The target was UPF0058 protein MTH_224: MYKDEMIQLHQFLVYVLKYLENGYDIKDECEEYFSLNISPHHIHRTKAEHKYAIFVLSSAISEILARKEGNNLPPNVVNGLSELARRSRKEVVKMEARLEAK

The starting design was a 91-residue minibinder: SVRELFRMLLEVARLMKIAIITGSEADKRRAMSKIPDLIVVLLKVLDEDDREDEQGEEEDYGDEYLTEESLYRKHPEFAKEIDEGFAALNQ

The predicted pose of the binder on its target:
Amino acid sequence: MYKDEMIQLHQFLVYVLKYLENGYDIKDECEEYFSLNISPHHIHRTKAEHKYAIFVLSSAISEILARKEGNNLPPNVVNGLSELARRSRKEVVKMEARLEAK
Amino acid sequence: SVRELFRMLLEVARLMKIAIITGSEADKRRAMSKIPDLIVVLLKVLDEDDREDEQGEEEDYGDEYLTEESLYRKHPEFAKEIDEGFAALNQ
């Protein structure tokens, strides 16, 4: 997947979030995502940073869906999202360490 | 595949736009029911992408030339649906 496609996927998930917000307070589920300060309009952030933000945002959306009637994701999907988020965070930290070293 | 993912993204974006415009509970339920399936597909696609990066595949070369203008070039219909969806939300 190219970086531009990763950014469009990120934009779509923000659209899903806005759609689900519809008069409900979703701040608790989205706290981690907002704390990243990675938005789809940050087009010069790395592909790895956008991928990480996507996993965090997907996890937030999954929590919101679970609160709404009849929309739970299967447990293996929830666990898969958590594992991919951890792996992506490691990649972002690794890239930052490499850049700081020289 | 990335092509299958973007086909699903477009479909769900259209369903969400319809649900916003009509306000129908049936349209809302139809759009909502598709989001879990989409998350399953996106997880699979991104896991495959992550594995390709670990195998030392060639770096994404297009990063140097990415602009706001070129961002939507590969999937223009999807970009249009997203813009229309955000506009509908702000009514």

The site was mostly helical. On the target, Phe12, Tyr15, Val16 and Tyr19 formed one hydrophobic surface, while Ile54, Phe55, Leu81 and Leu84 formed another, bordered by Lys51 and Arg87. All structures and binding outcomes here were predicted computationally, and none was measured in an assay. Each mutant was compared with its parent, the best design up to that point.

The first mutant combined Pro36Trp in binder helix 2 with Leu71Ser in helix 3. The proline had touched target Leu65 and Leu73, and the leucine target Asp4 and Ile7. The mutant ranked about level with the parent and was set aside. Tryptophan also reached target Ser62 and Pro74, while serine traded the leucine's contacts for a backbone hydrogen bond to target Gln8, so gain and loss may have cancelled.

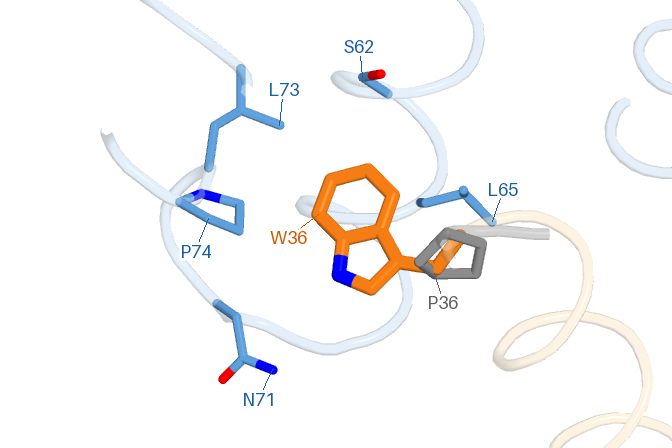
Pro36Trp, with the old side chain gray and the new one orange, beside target Ser62, Leu65, Leu73 and Pro74 in blue. In every panel, a dashed line is a polar contact in that particular model; only those that persist from model to model count as bonds in the text.

Leu9Ile altered a helix 1 residue lying against target Leu9 and Phe12, and Ile35Leu a helix 2 residue against target Val16 and Leu65. The pair outperformed the parent in silico and was carried forward. Binder Ile9 retained only target Phe12, and position 35 kept its partners. The contacts did not explain the gain, though the shifted branching may have improved the fit.

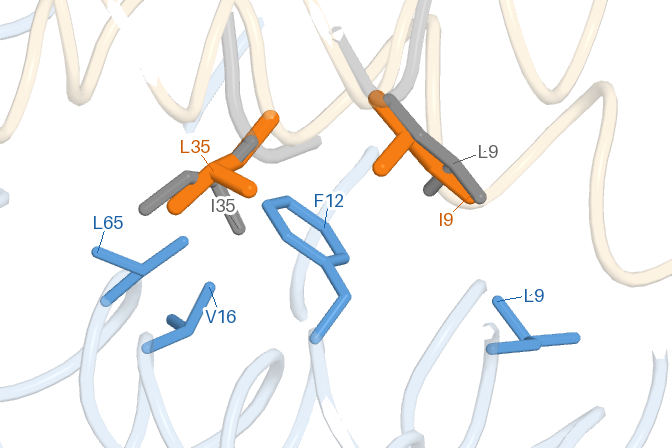
Ile35Leu and Leu9Ile with target Leu9, Phe12, Val16 and Leu65.

Next came Ile20Thr in helix 1 and Asp49Val in helix 2. The isoleucine had touched target Tyr15 and Tyr19; the aspartate had hydrogen-bonded to the backbone of target Met1 and formed salt bridges with target Lys47 and Lys51. The ranking hardly moved, and the parent stayed. Threonine only grazed target Tyr19, while valine met target Met6 and Lys51, perhaps making up for lost polar bonds with nonpolar contact.

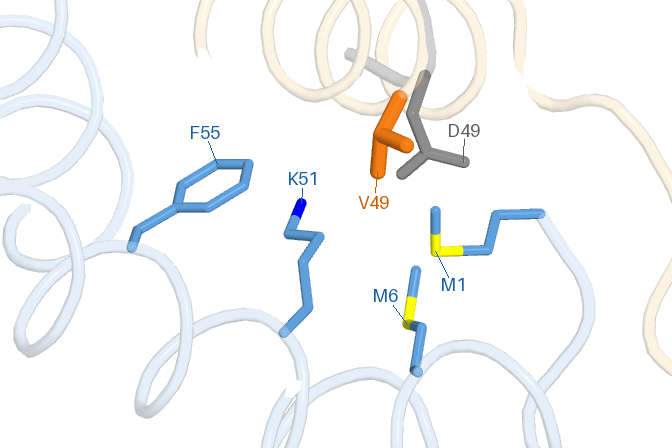
Asp49Val with target Met1, Met6, Lys51 and Phe55.

Another mutant joined Lys34Ala, Leu43His and Asp49Val in helix 2 with Phe86Glu in helix 4. Binder Lys34 had no steady partner, Leu43 touched target Phe55 and Arg87, Asp49 held its salt bridges, and Phe86 lay against target Val14, Tyr15 and Lys18. This was a poorer predicted binder and was dropped. The pose shifted, placing the histidine by target Val77, Gly80 and Leu81 and the glutamate by target His41. Binder Ile9 and Val12 lost target Phe12, a plausible cost that could not be traced to one edit.

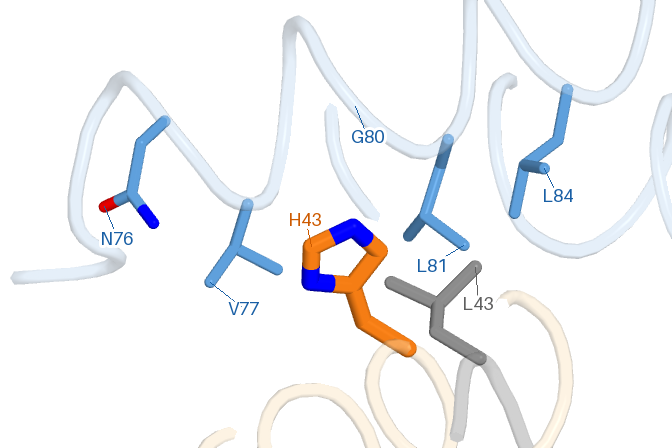
Leu43His with target Val77, Gly80, Leu81 and Leu84.

Asp47Arg and Asp50Leu in helix 2 were then combined with Ala79Tyr and Phe86Glu in helix 4. Binder Asp47 and Ala79 lacked steady contacts, and Phe86 lay against target Val14, Tyr15 and Lys18. Binder Asp50 paired with target Lys51 and Arg98 but sat near the like-charged target Glu91. The mutant ranked far better and became the parent.

Arginine now touched target Leu84, and leucine fitted among target Phe55, Leu84, Arg87 and Ser88. Tyrosine reached target Gln8 and Gln11, while glutamate touched target Tyr15 and formed a salt bridge with target Lys18. Wider contact, including that around target Leu84, probably helped, but no edit was tested alone.

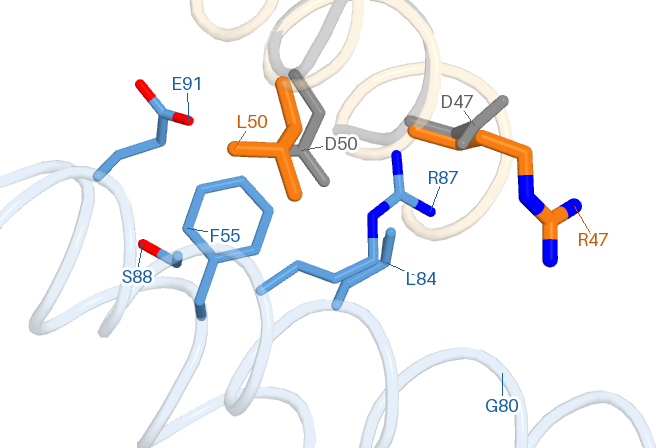
Asp50Leu and Asp47Arg with target Phe55, Leu84, Arg87, Ser88 and Glu91.

Ala13Ile enlarged a helix 1 residue touching target Phe12, and Leu50Gln replaced the leucine beside target Phe55 and Leu84. Predicted binding was about unchanged, so neither was kept. Isoleucine added contact and a backbone hydrogen bond with target Tyr15. Glutamine kept target Leu84 and hydrogen-bonded to target Lys51, suggesting that a polar side chain could serve here too.

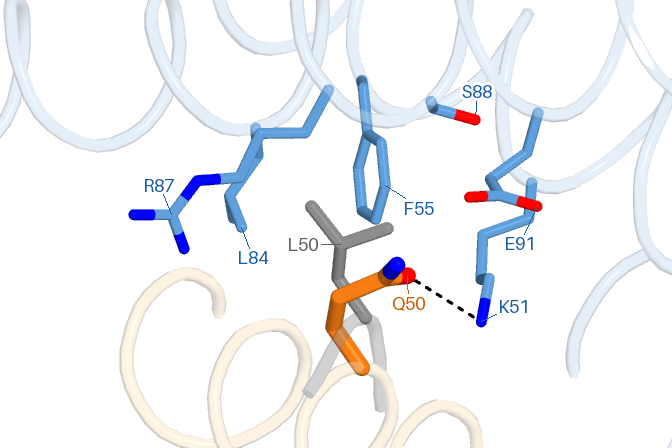
Leu50Gln with target Lys51, Phe55, Leu84 and Arg87.

Ala13Ile was next paired with Asp49Val, replacing the alanine on target Phe12 and the aspartate bonded to target Met1 and Lys51. This mutant slightly outperformed the parent in silico and took its place. Isoleucine again reached target Tyr15, and valine rested against target Lys51 and Phe55. Extra nonpolar contact may have supplied the small gain, although each edit had earlier appeared in a neutral pair.

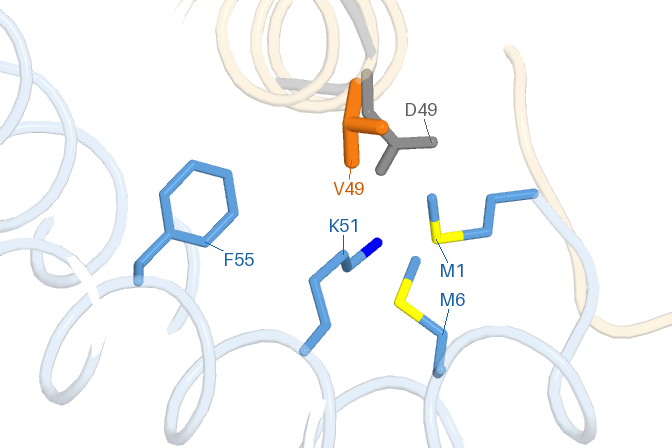
Asp49Val beside target Met1, Met6, Lys51 and Phe55.

Arg47Glu and Leu50Glu put acids at two positions that had both touched target Leu84. The result was a comparable predicted binder, and the parent stood. Binder Glu47 made only faint contact, but Glu50 kept target Leu84 and formed salt bridges with target Lys51 and Arg87. That positive border probably accommodated the charge.

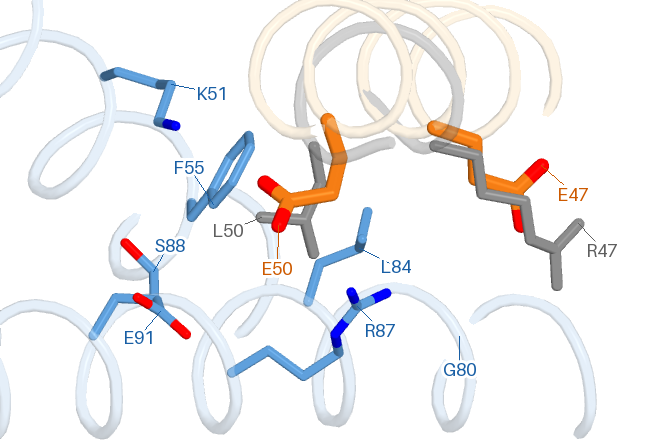
Leu50Glu and Arg47Glu with target Lys51, Phe55, Leu84 and Arg87.

Ile9Ala, Leu43His, Leu50Gln and the helix 3 edit Lys74Arg came together. On the target, the old residues had respectively contacted Phe12; Val77, Gly80, Leu81 and Leu84; the patch around Phe55; and Asp4. The mutant ranked about the same and was not retained. Alanine still touched target Phe12, histidine lost only target Leu84, glutamine hydrogen-bonded to target Lys51 and Glu91, and arginine preserved the salt bridge to target Asp4. Keeping most partners likely explained the tolerance.

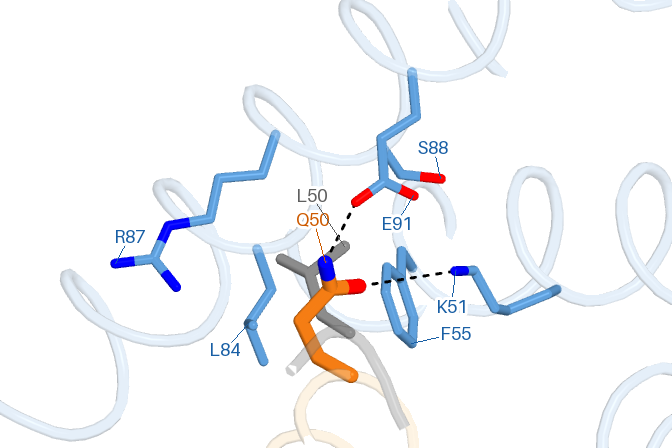
Leu50Gln beside target Lys51, Phe55, Leu84 and Glu91.

Ile13Lys replaced the isoleucine on target Phe12 and Tyr15, while Met32Trp enlarged a helix 2 residue lying against target Tyr19, Leu20 and Lys68. The mutant underperformed by a wide margin in silico and was discarded. Lysine hydrogen-bonded to target Gln11 instead. Tryptophan took up target Tyr15, Val16 and Tyr19, the very contacts binder Met16 lost. The bulky ring may have displaced that methionine, and the charge may have suited the aromatic surface poorly.

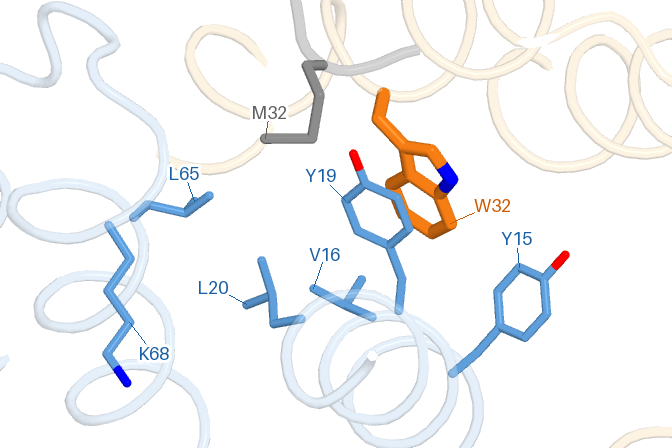
Met32Trp with target Tyr15, Val16, Tyr19, Leu20 and Lys68.

The next mutant carried Met16Leu in helix 1, Leu46Val and Asp53Trp in helix 2, and Gly85Leu in helix 4. The methionine had spanned target Tyr15, Val16 and Tyr19, and the leucine target Ile54 and Phe55; the aspartate had paired with target Lys51, and the glycine had skimmed target Tyr15. It ranked far worse, leaving the parent in place. In a shifted pose, tryptophan spread over target Met1, Met6, Lys51, Ile54 and Phe55, and binder Leu85 met target Tyr15. However, binder Leu16 kept only target Tyr19, and Val46 scarcely reached the target. Those losses may have outweighed the added contacts.

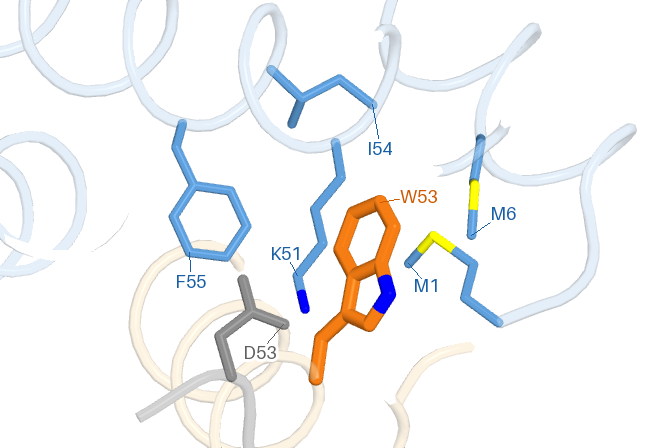
Asp53Trp with target Met1, Met6, Lys51, Ile54 and Phe55.

Leu46Ser shortened the residue against target Ile54 and Phe55, and Ile82Tyr changed a helix 4 residue against target Gln11 and Tyr15. A poorer predicted binder resulted, and it was rejected. Serine kept only target Phe55, and tyrosine only target Gln11, so lost hydrophobic contact at either position could have been responsible.

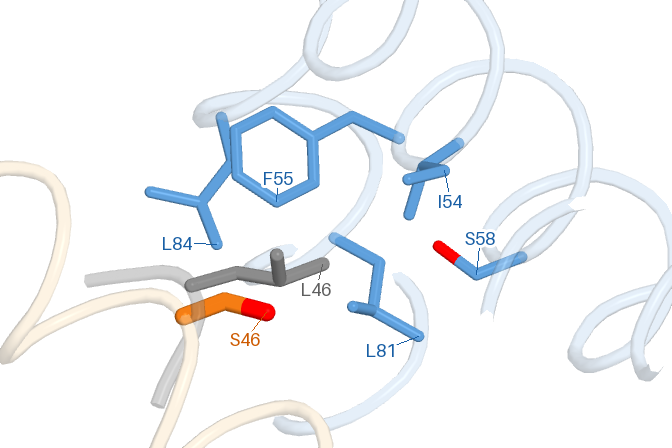
Leu46Ser with target Ile54, Phe55, Ser58, Leu81 and Leu84.

Leu50Gln returned alongside Glu81Asp in helix 4. The leucine had sat among target Phe55, Leu84, Arg87 and Ser88, while the glutamate had no steady partner. The mutant roughly matched the parent in silico and was not adopted. Aspartate stayed off the interface, and glutamine kept target Phe55 and Leu84, its hydrogen bond to target Lys51 perhaps offsetting the reduced packing.

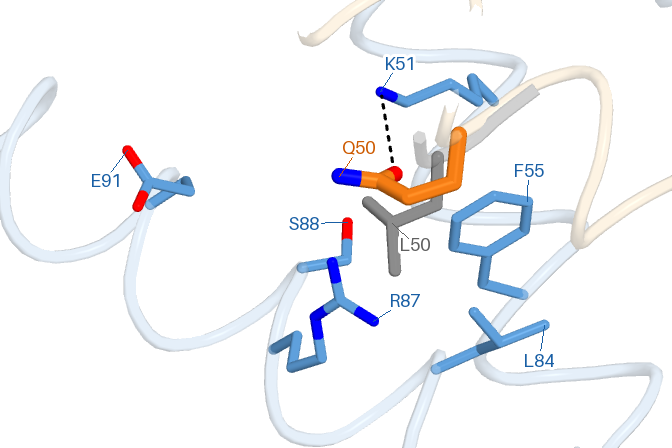
Leu50Gln among target Lys51, Phe55, Leu84, Arg87 and Ser88.

Lys17Ile changed a helix 1 residue with a backbone hydrogen bond to target Tyr15, and Leu43Asn the leucine against target Val77, Gly80, Leu81 and Leu84. The rank was essentially unchanged, and the parent remained. Isoleucine only brushed target Tyr15, while asparagine kept target Val77 and Leu81. The lost contacts were apparently dispensable.

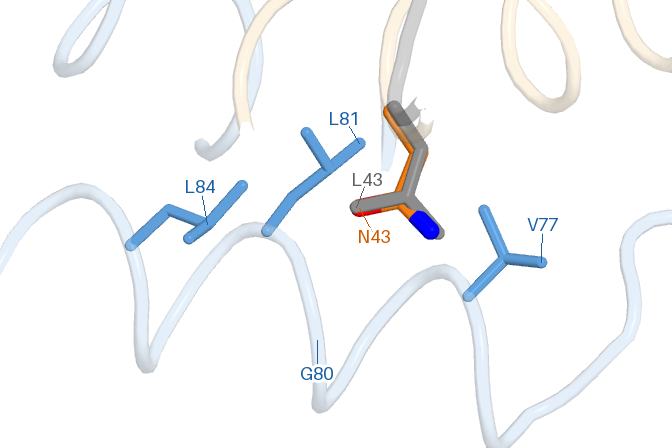
Leu43Asn with target Val77, Gly80, Leu81 and Leu84.

Met32Ser shrank the residue on target Tyr19, Leu20 and Lys68, and Leu46Phe enlarged the one on target Ile54 and Phe55. This was a far poorer predicted binder and went no further. Serine retained only target Tyr19. Phenylalanine added target Leu9, Ser58, Leu81 and Leu84, but the pose shifted and binder Ile9 lost target Phe12. The ring may have wedged the binder out of position, or serine may have removed an anchor.

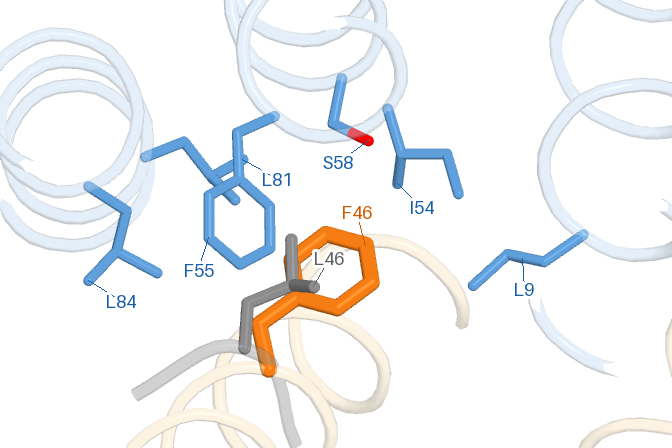
Leu46Phe with target Leu9, Ile54, Phe55, Ser58, Leu81 and Leu84.

Leu5Trp altered a helix 1 residue without steady contacts, and Leu89Met a helix 4 residue against target Tyr15, Lys18 and Tyr19. The mutant ranked worse and was not kept. Tryptophan reached target Met1 and Leu9, and methionine preserved the leucine's partners. Binder Glu86 lost a hydrogen bond to target Gln11, but the contacts offered no clear cause.

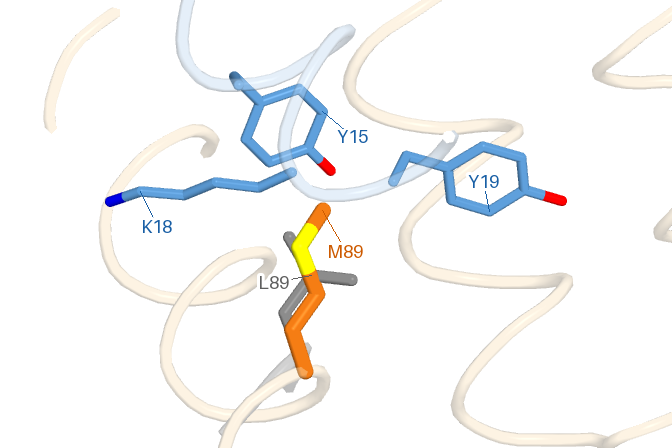
Leu89Met with target Tyr15, Lys18 and Tyr19.

The best design therefore carried Leu9Ile, Ala13Ile, Ile35Leu, Asp47Arg, Asp49Val, Asp50Leu, Ala79Tyr and Phe86Glu. It ranked far better than the start, with a confidently predicted interface.

Its sequence was: SVRELFRMILEVIRLMKIAIITGSEADKRRAMSKLPDLIVVLLKVLREVLREDEQGEEEDYGDEYLTEESLYRKHPEFYKEIDEGEAALNQ

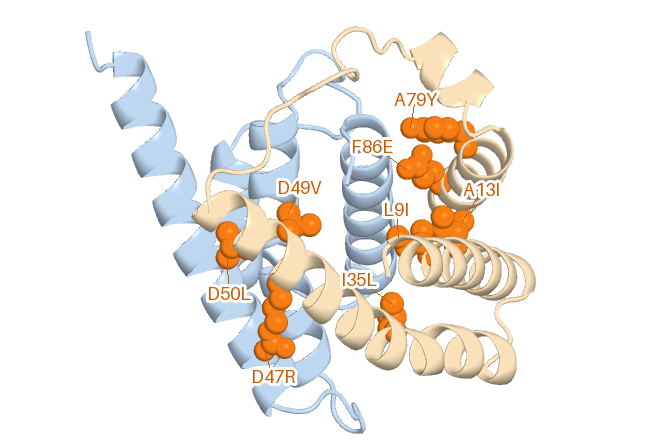
The whole final complex, with the target pale blue, the binder pale orange and side chains that differ from the start as orange spheres.

Overall, the predictions favored aliphatic side chains over target Phe12, Tyr15, Val16 and Tyr19, supplied by binder Ile9, Ile13, Met16, Met32, Leu35 and Leu89. Around target Phe55 and Leu84, they favored binder Leu46, Val49 and a side chain at position 50 long enough to reach target Leu84, whether leucine, glutamine or glutamate. Binder Tyr79 and Glu86, near target Gln8 and Gln11, belonged to the most beneficial set of edits, while positions 43 and 47 could accept varied chemistry.

The changes to avoid were shrinking or enlarging binder Met32 and Leu46, putting lysine at position 13, and losing the reach of binder Met16, although each warning came from combined edits. Large aromatic residues that gained local contacts while disturbing others accompanied the steepest losses in predicted binding.